Designing a minibinder against a putative Mycoplasmopsis cynos nuclease

This site on the putative DNA/RNA nuclease of Mycoplasmopsis cynos consists mostly of a long loop and the helix that follows it. Hydrophobic side chains, both kinds of charge and exposed backbone lie close together, so a helical minibinder has to cover the greasy patches without leaving buried polar groups unpaired. All structures here were predicted, and the verdicts on binding rest on their computed interface scores rather than on measurement.

Target sequence: MRKSFKTFLNFIYITIFSILATSCHLSNQKTIVVFVKKVIDGDTIQIINENNELEIIRLYGIDTPETLKLRVNEDMIAKYENFYAQLAKKYLKEQIESSKNKIKISRITKDKFHRTVALIFKNNESLNLLMVEKGYARVAFIQAQNPKKPFYTSTNEQYEFYKELINIELKAKEIQKGIWTHKEADVFFKQL

Starting binder: SMTPRERIRAIIERLKKILQRLQEALEEADENDDDDSDEIEDRINARINIVLSAIFFLRDMLQ

Co-folded model of the target and the binder:
Amino acid sequence: MRKSFKTFLNFIYITIFSILATSCHLSNQKTIVVFVKKVIDGDTIQIINENNELEIIRLYGIDTPETLKLRVNEDMIAKYENFYAQLAKKYLKEQIESSKNKIKISRITKDKFHRTVALIFKNNESLNLLMVEKGYARVAFIQAQNPKKPFYTSTNEQYEFYKELINIELKAKEIQKGIWTHKEADVFFKQL
Amino acid sequence: SMTPRERIRAIIERLKKILQRLQEALEEADENDDDDSDEIEDRINARINIVLSAIFFLRDMLQ
Repeated sequence: MRKSFKTFLNFIYITIFSILATSCHLSNQKTIVVFVKKVIDGDTIQIINENNELEIIRLYGIDTPETLKLRVNEDMIAKYENFYAQLAKKYLKEQIESSKNKIKISRITKDKFHRTVALIFKNNESLNLLMVEKGYARVAFIQAQNPKKPFYTSTNEQYEFYKELINIELKAKEIQKGIWTHKEADVFFKQL
Repeated sequence: SMTPRERIRAIIERLKKILQRLQEALEEADENDDDDSDEIEDRINARINIVLSAIFFLRDMLQ
């Protein structure tokens, strides 16, 4: 048997092992199955956690338009903001209900209001990314430029997710999906 | 007698009061968390969006 054939087989073996090791690393992330009690808005849900306690989850790396809540003055909301806020909330709710309110979460951090910031998944698909892809959310509260500034992507997972978010948002803008049929200022009162 | 601009501002103030009542109704519907609350909230939000559109339209007339 030729020596180059044995070298080729060893290369394949190393490549397969590397793929399996990467997959095992991803499956070792602290992802847990939780029950969603309520969708609060397009980027915030209430879950029953692994300790059977209520927990507020903020979707990592995204921002949806805000609802016109009782304490929100109409001078502090954009022209289409409440409309798209309701669409975003309804869409997220439909996705979660399609899996009978069972989702996977991976906790990233706490925000300054002590809410859990997390990745959430339906059938191994990121709902964070889906909200941006469908034009219900903008990329926000995530950055890769300055490690001394808030929202810095301090792990490789966070950085790769940031790159995916930016790419998907650009595509949604190019085809004017959802919120991108309007100027950002007409959908979001608060500018980033 | 009121000027046209003063009349438009008065209509805006009435719309703001209607909006506040709709916001109160929305909060009450959200607190009741029963099987029909989603449909009720949808109807209230549709009215909120109509009132907001009217407010924005009238504000543009004052520019």

Each design was made from the best so far, the incumbent, and compared with it. Substitutions always refer to the binder.

The first design, Q20A in helix 1, was predicted to be neutral. The glutamine only grazed target L70, and alanine made no lasting contact, so there was apparently little to lose. The starting binder remained the incumbent.

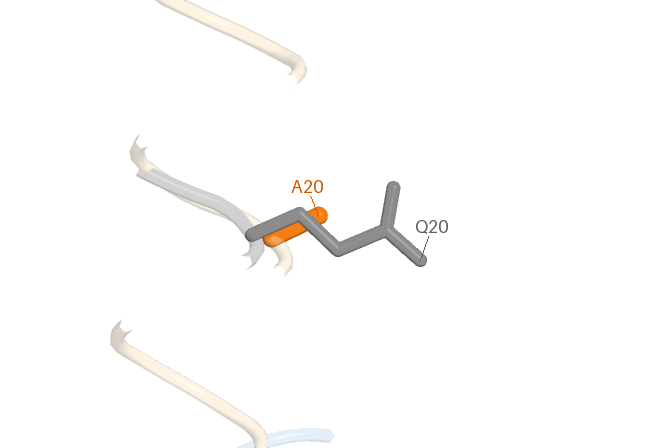
Q20A, with the old side chain gray and the new one orange; target residues, blue in close-ups, are too distant to appear here. The close-ups each come from a single predicted structure, whose polar contacts are dashed; the text goes by what most predictions agree on, which may be fewer bonds.

R59Q, in helix 2, was inferior by the score. Arginine had formed salt bridges with target E74 and D75, whereas glutamine merely brushed D75. A distant bridge from binder E41 to target K89 also disappeared. The acidic pair probably favored a positive partner, which a neutral amide cannot supply.

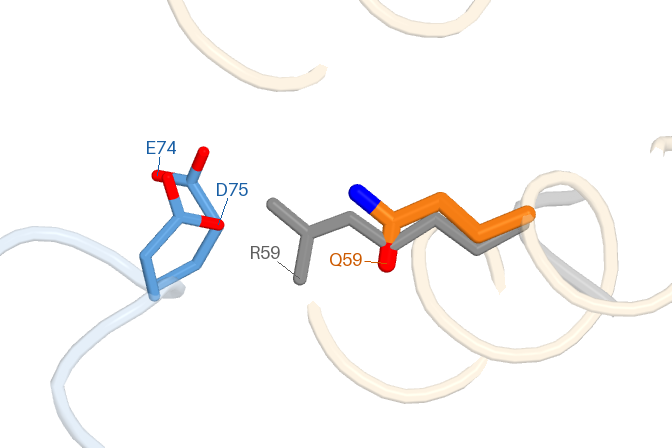
R59Q beside target E74 and D75.

E27N with F56I was predicted to be deleterious. Binder position 27, in helix 1, still rested against target L70. In helix 2, the phenyl ring had covered target A78 and K79, but isoleucine reached only K79, and binder L52 lost target L68. Reduced packing may explain the decline, though the charge removed at 27 could also have mattered.

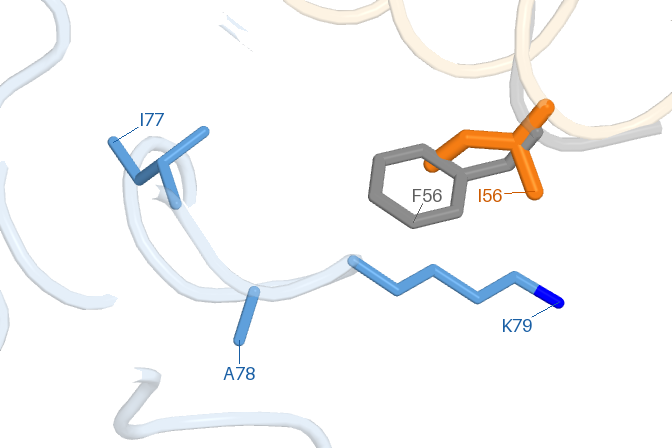
F56I beside target I77, A78 and K79.

The pair L19H and I48S was far inferior by the score. Both original side chains had leaned on target L68, one from each helix, and binder L19 also touched target E74. The new binder could not be placed reliably. Making both hydrophobic residues more polar plausibly undid the packing around that leucine.

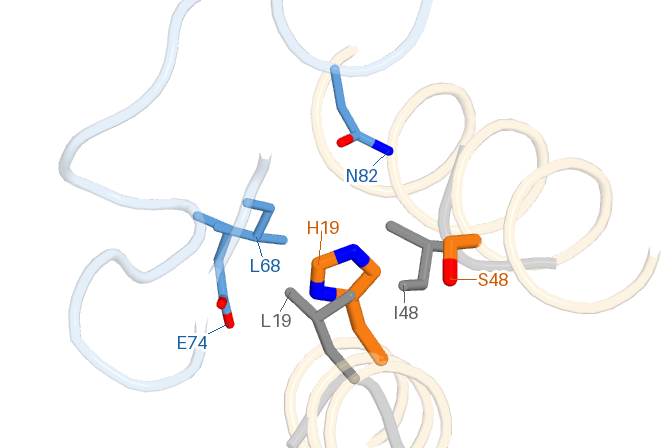
L19H and I48S with target L68, E74 and N82.

Combining K16R with F56H was predicted to be deleterious. In helix 1, arginine kept the lysine's packing and salt bridge with target E74 and added a bridge to D75. Histidine retained target K79 but lost A78. An extra ion pair thus did not guarantee improvement, and neither substitution could be blamed alone.

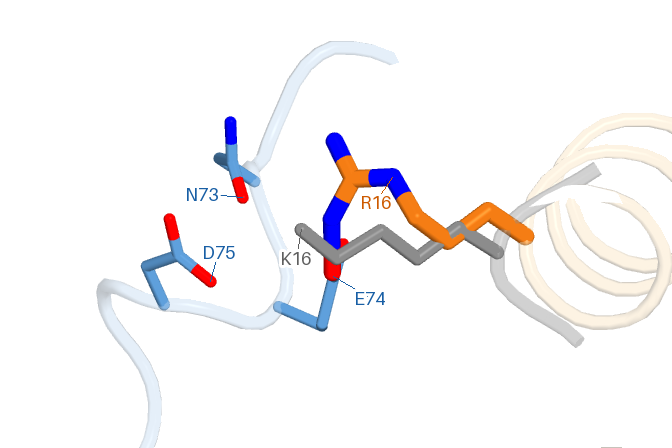
K16R beside target N73, E74 and D75.

K16I with N45Y scored as inferior to the incumbent. Isoleucine still touched target E74 but could not form the salt bridge. In helix 2, tyrosine lay against target T67 and Q86 without the asparagine's hydrogen bonds to N82 and Q86. Both substitutions gave up specific polar interactions, which packing apparently did not repay.

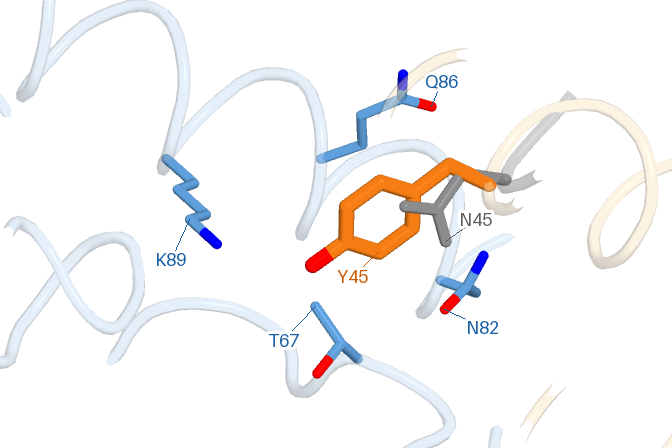
N45Y among target T67, N82, Q86 and K89.

S53I, in helix 2, was predicted to be beneficial. Serine had no persistent partner, while isoleucine settled against target Y80. Covering an aromatic ring with a hydrophobic side chain probably supplied the gain, even though binder L19 lost target E74 and binder E41 lost its bridge to target K89. This design became the incumbent.

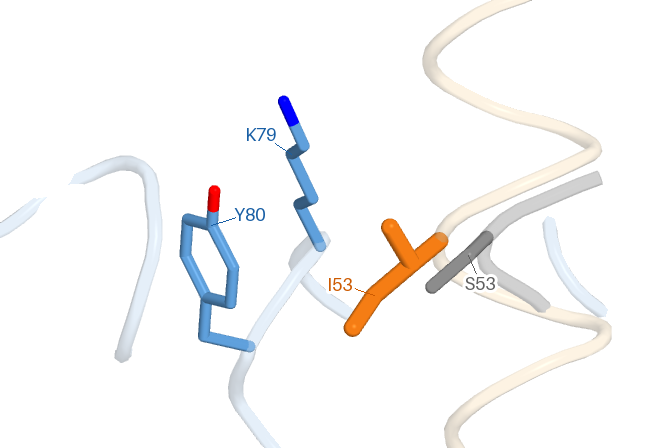
S53I beside target K79 and Y80.

On that background, E27W with N45L was inferior by the score. Tryptophan turned a glancing contact with target L70 into proper packing. Leucine touched target T67 and Q86 but forfeited the hydrogen bonds to N82 and Q86. Gains elsewhere, including the return of the bridge to target K89, did not compensate, perhaps because the lost amide mattered more.

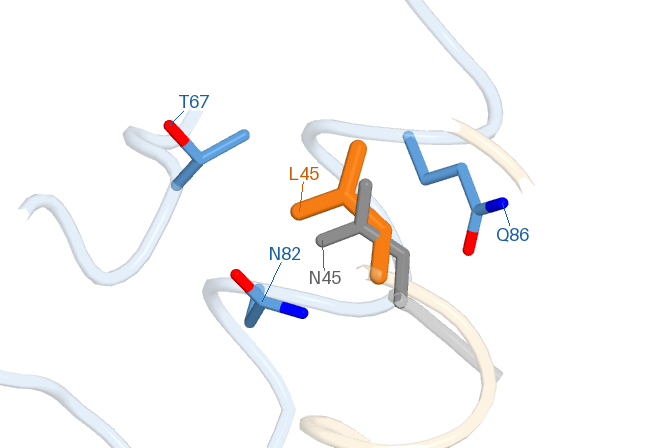
N45L among target T67, N82 and Q86.

L19W together with N45H was predicted to be deleterious. The indole kept target L68 and spread onto N73, E74 and I77. Histidine preserved the hydrogen bond to target N82 but not the one to Q86. Either that loss or an awkward fit of the bulky indole could have outweighed the broader contact.

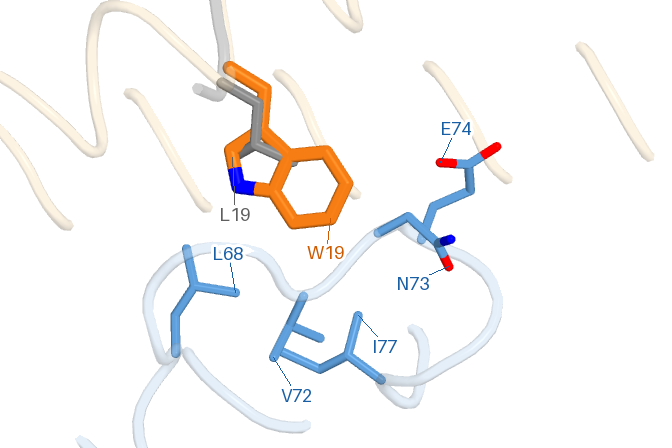
L19W among target L68, V72, N73, E74 and I77.

The design carrying D38E and F56H was superior by the score. Glutamate, in helix 2, maintained the salt bridge with target K93. Histidine now covered both target A78 and K79 and added a hydrogen bond to the I77 backbone, which a phenyl ring cannot make. Binder L19, I55 and R59 closed against target E74, although bridges to target K38 and D75 were lost. F56H had appeared in an inferior design earlier, so either context mattered or D38E supplied the benefit. Both were carried forward.

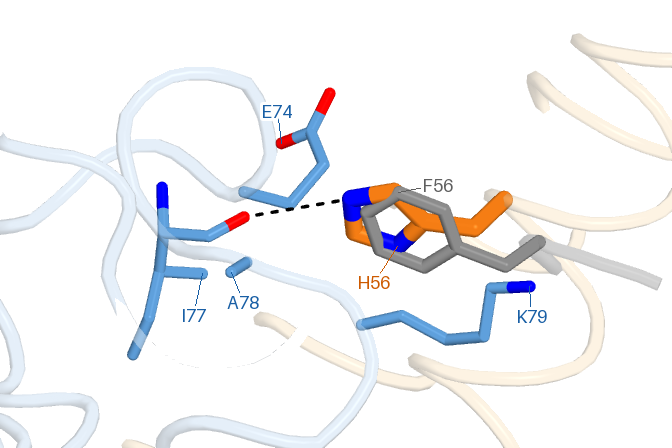
F56H beside target E74, I77, A78 and K79.

L19P with N45Y was predicted to be strongly deleterious. No trustworthy binding geometry emerged, so new contacts could not be read. Proline lacks the backbone NH that a helix needs and may have distorted helix 1 where it faced target L68 and E74, while tyrosine again removed the amide that had bonded to target N82 and Q86.

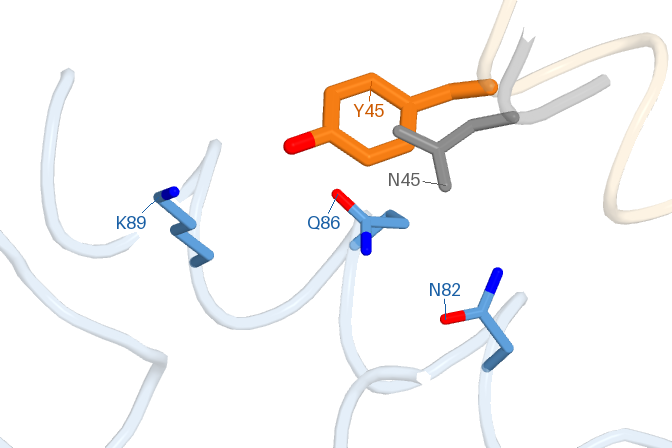
N45Y with target N82, Q86 and K89.

R59K left the score essentially unchanged. Lysine gave up the arginine's packing against target E74 but formed salt bridges with both E74 and D75. Set beside R59Q, this suggested that positive charge mattered more than the group carrying it. The incumbent kept its arginine.

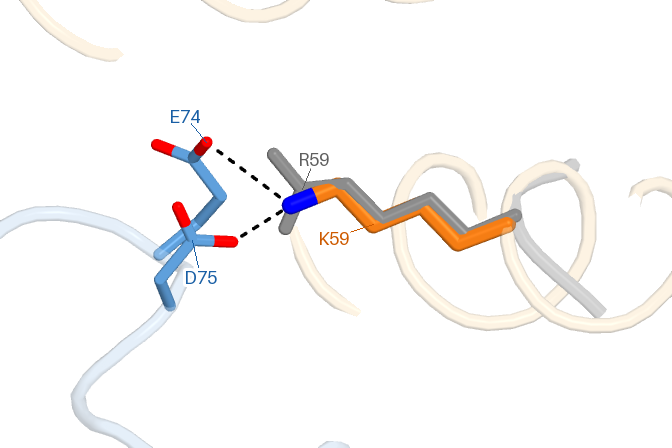
R59K beside target E74 and D75.

T3S with K16R was predicted to be neutral. Binder position 3, in a loop, had no stable target contact either way, and arginine reproduced the lysine's packing and salt bridge with target E74. The two cations seemed interchangeable here, and neither substitution was retained.

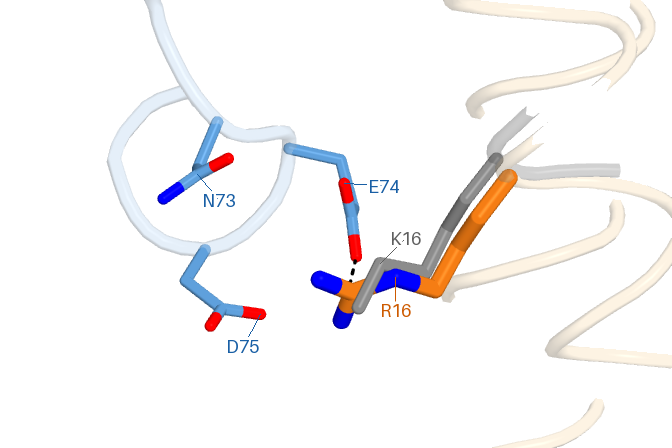
K16R near target N73, E74 and D75.

L19V with L52R was inferior by the score. The smaller valine kept target E74 but no longer reached L68. In helix 2, leucine had lain against target E74 and I77; arginine stayed on I77, formed a salt bridge with E74 and hydrogen-bonded to the backbones of E74, I77, A78 and K79. Meanwhile binder K16 switched its bridge from target E74 to D75, binder I55 lost target E74, and binder N49 lost its bond to the target F83 backbone. The new polar contacts may not have repaid these losses and the cost of burying a charge.

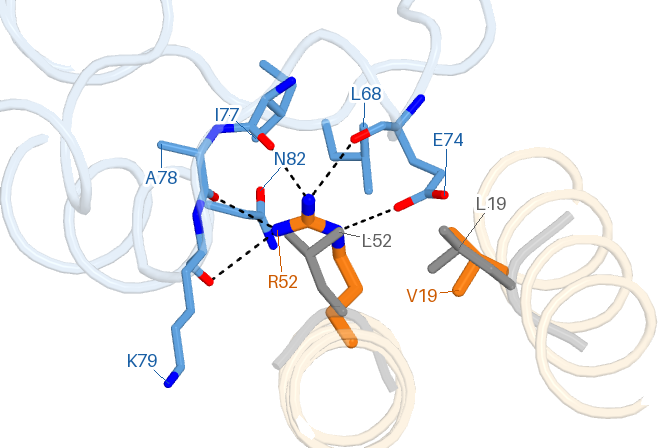
L52R and L19V among target L68, E74, I77, A78, K79 and N82.

Pairing D42G with R59K scored about level with the incumbent, which stayed in place. Glycine removed a salt bridge from helix 2 to target K90, while lysine preserved the one to target E74. Binder Q23 gained a hydrogen bond to the target L70 backbone, and binder L19 slipped off target E74. The K90 bridge appeared dispensable, unless other shifts masked its loss.

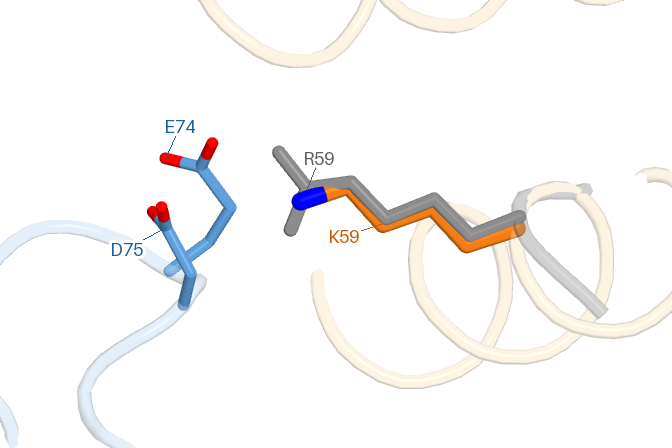
R59K beside target E74 and D75.

L19F with E24D, both in helix 1, was predicted to be beneficial. Phenylalanine gave up the leucine's contact with target L68 and lay along V72, N73 and E74. Where glutamate had only skimmed target L70, aspartate formed a salt bridge with R71. Binder Q20 gained hydrogen bonds to target R71 and the V72 backbone, while binder Q23 released target L68 and K69. A better fit to this stretch of loop probably explains the gain, though neither substitution was tested alone. Both were kept.

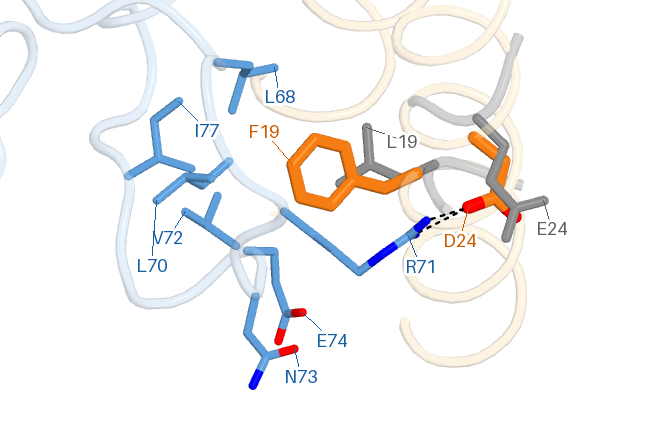
L19F and E24D among target L68, L70, R71, V72, N73, E74 and I77.

That design was the best overall. Carrying L19F, E24D, D38E, S53I and F56H, it was far superior to the starting binder by the score, and its interface was predicted with confidence.

Final binder: SMTPRERIRAIIERLKKIFQRLQDALEEADENDDDDSEEIEDRINARINIVLIAIHFLRDMLQ

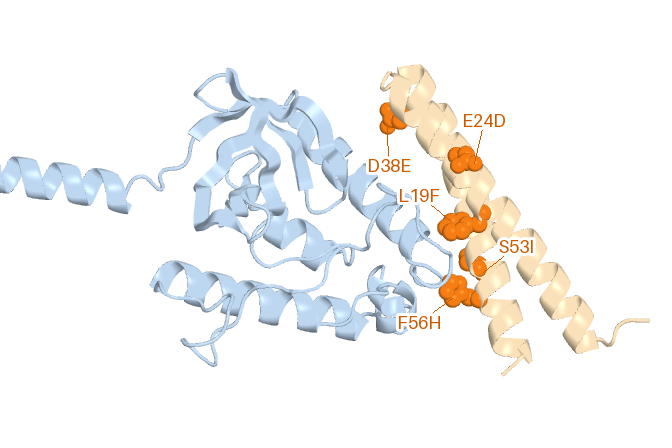
The final complex, with the target pale blue, the binder pale orange and the side chains that differ from the start as orange spheres.

The predictions favor a binder that holds the target loop with both helices. On helix 1, that means a cation at 16 for target E74 and a hydrophobic residue at 19, best as phenylalanine paired with aspartate at 24 for target R71. Glutamines at 20 and 23 bond to the loop backbone. On helix 2, they favor hydrophobic side chains at 48 for target L68, at 52 for I77 and at 53 for Y80, the last being the only gain traced to a single substitution. Asparagines at 45 and 49 suit target N82, while histidine at 56 reaches the target I77 backbone and glutamate at 38 meets target K93. A cation at 59 seems worth keeping, although it was not among the final contacts.

The predictions disfavor neutralizing binder position 59, and every design that replaced binder N45 was inferior. Proline at 19, polar residues at 19 and 48 together, and valine at 19 with arginine at 52 also look best avoided, though all of these warnings except the one at 59 rest on paired substitutions.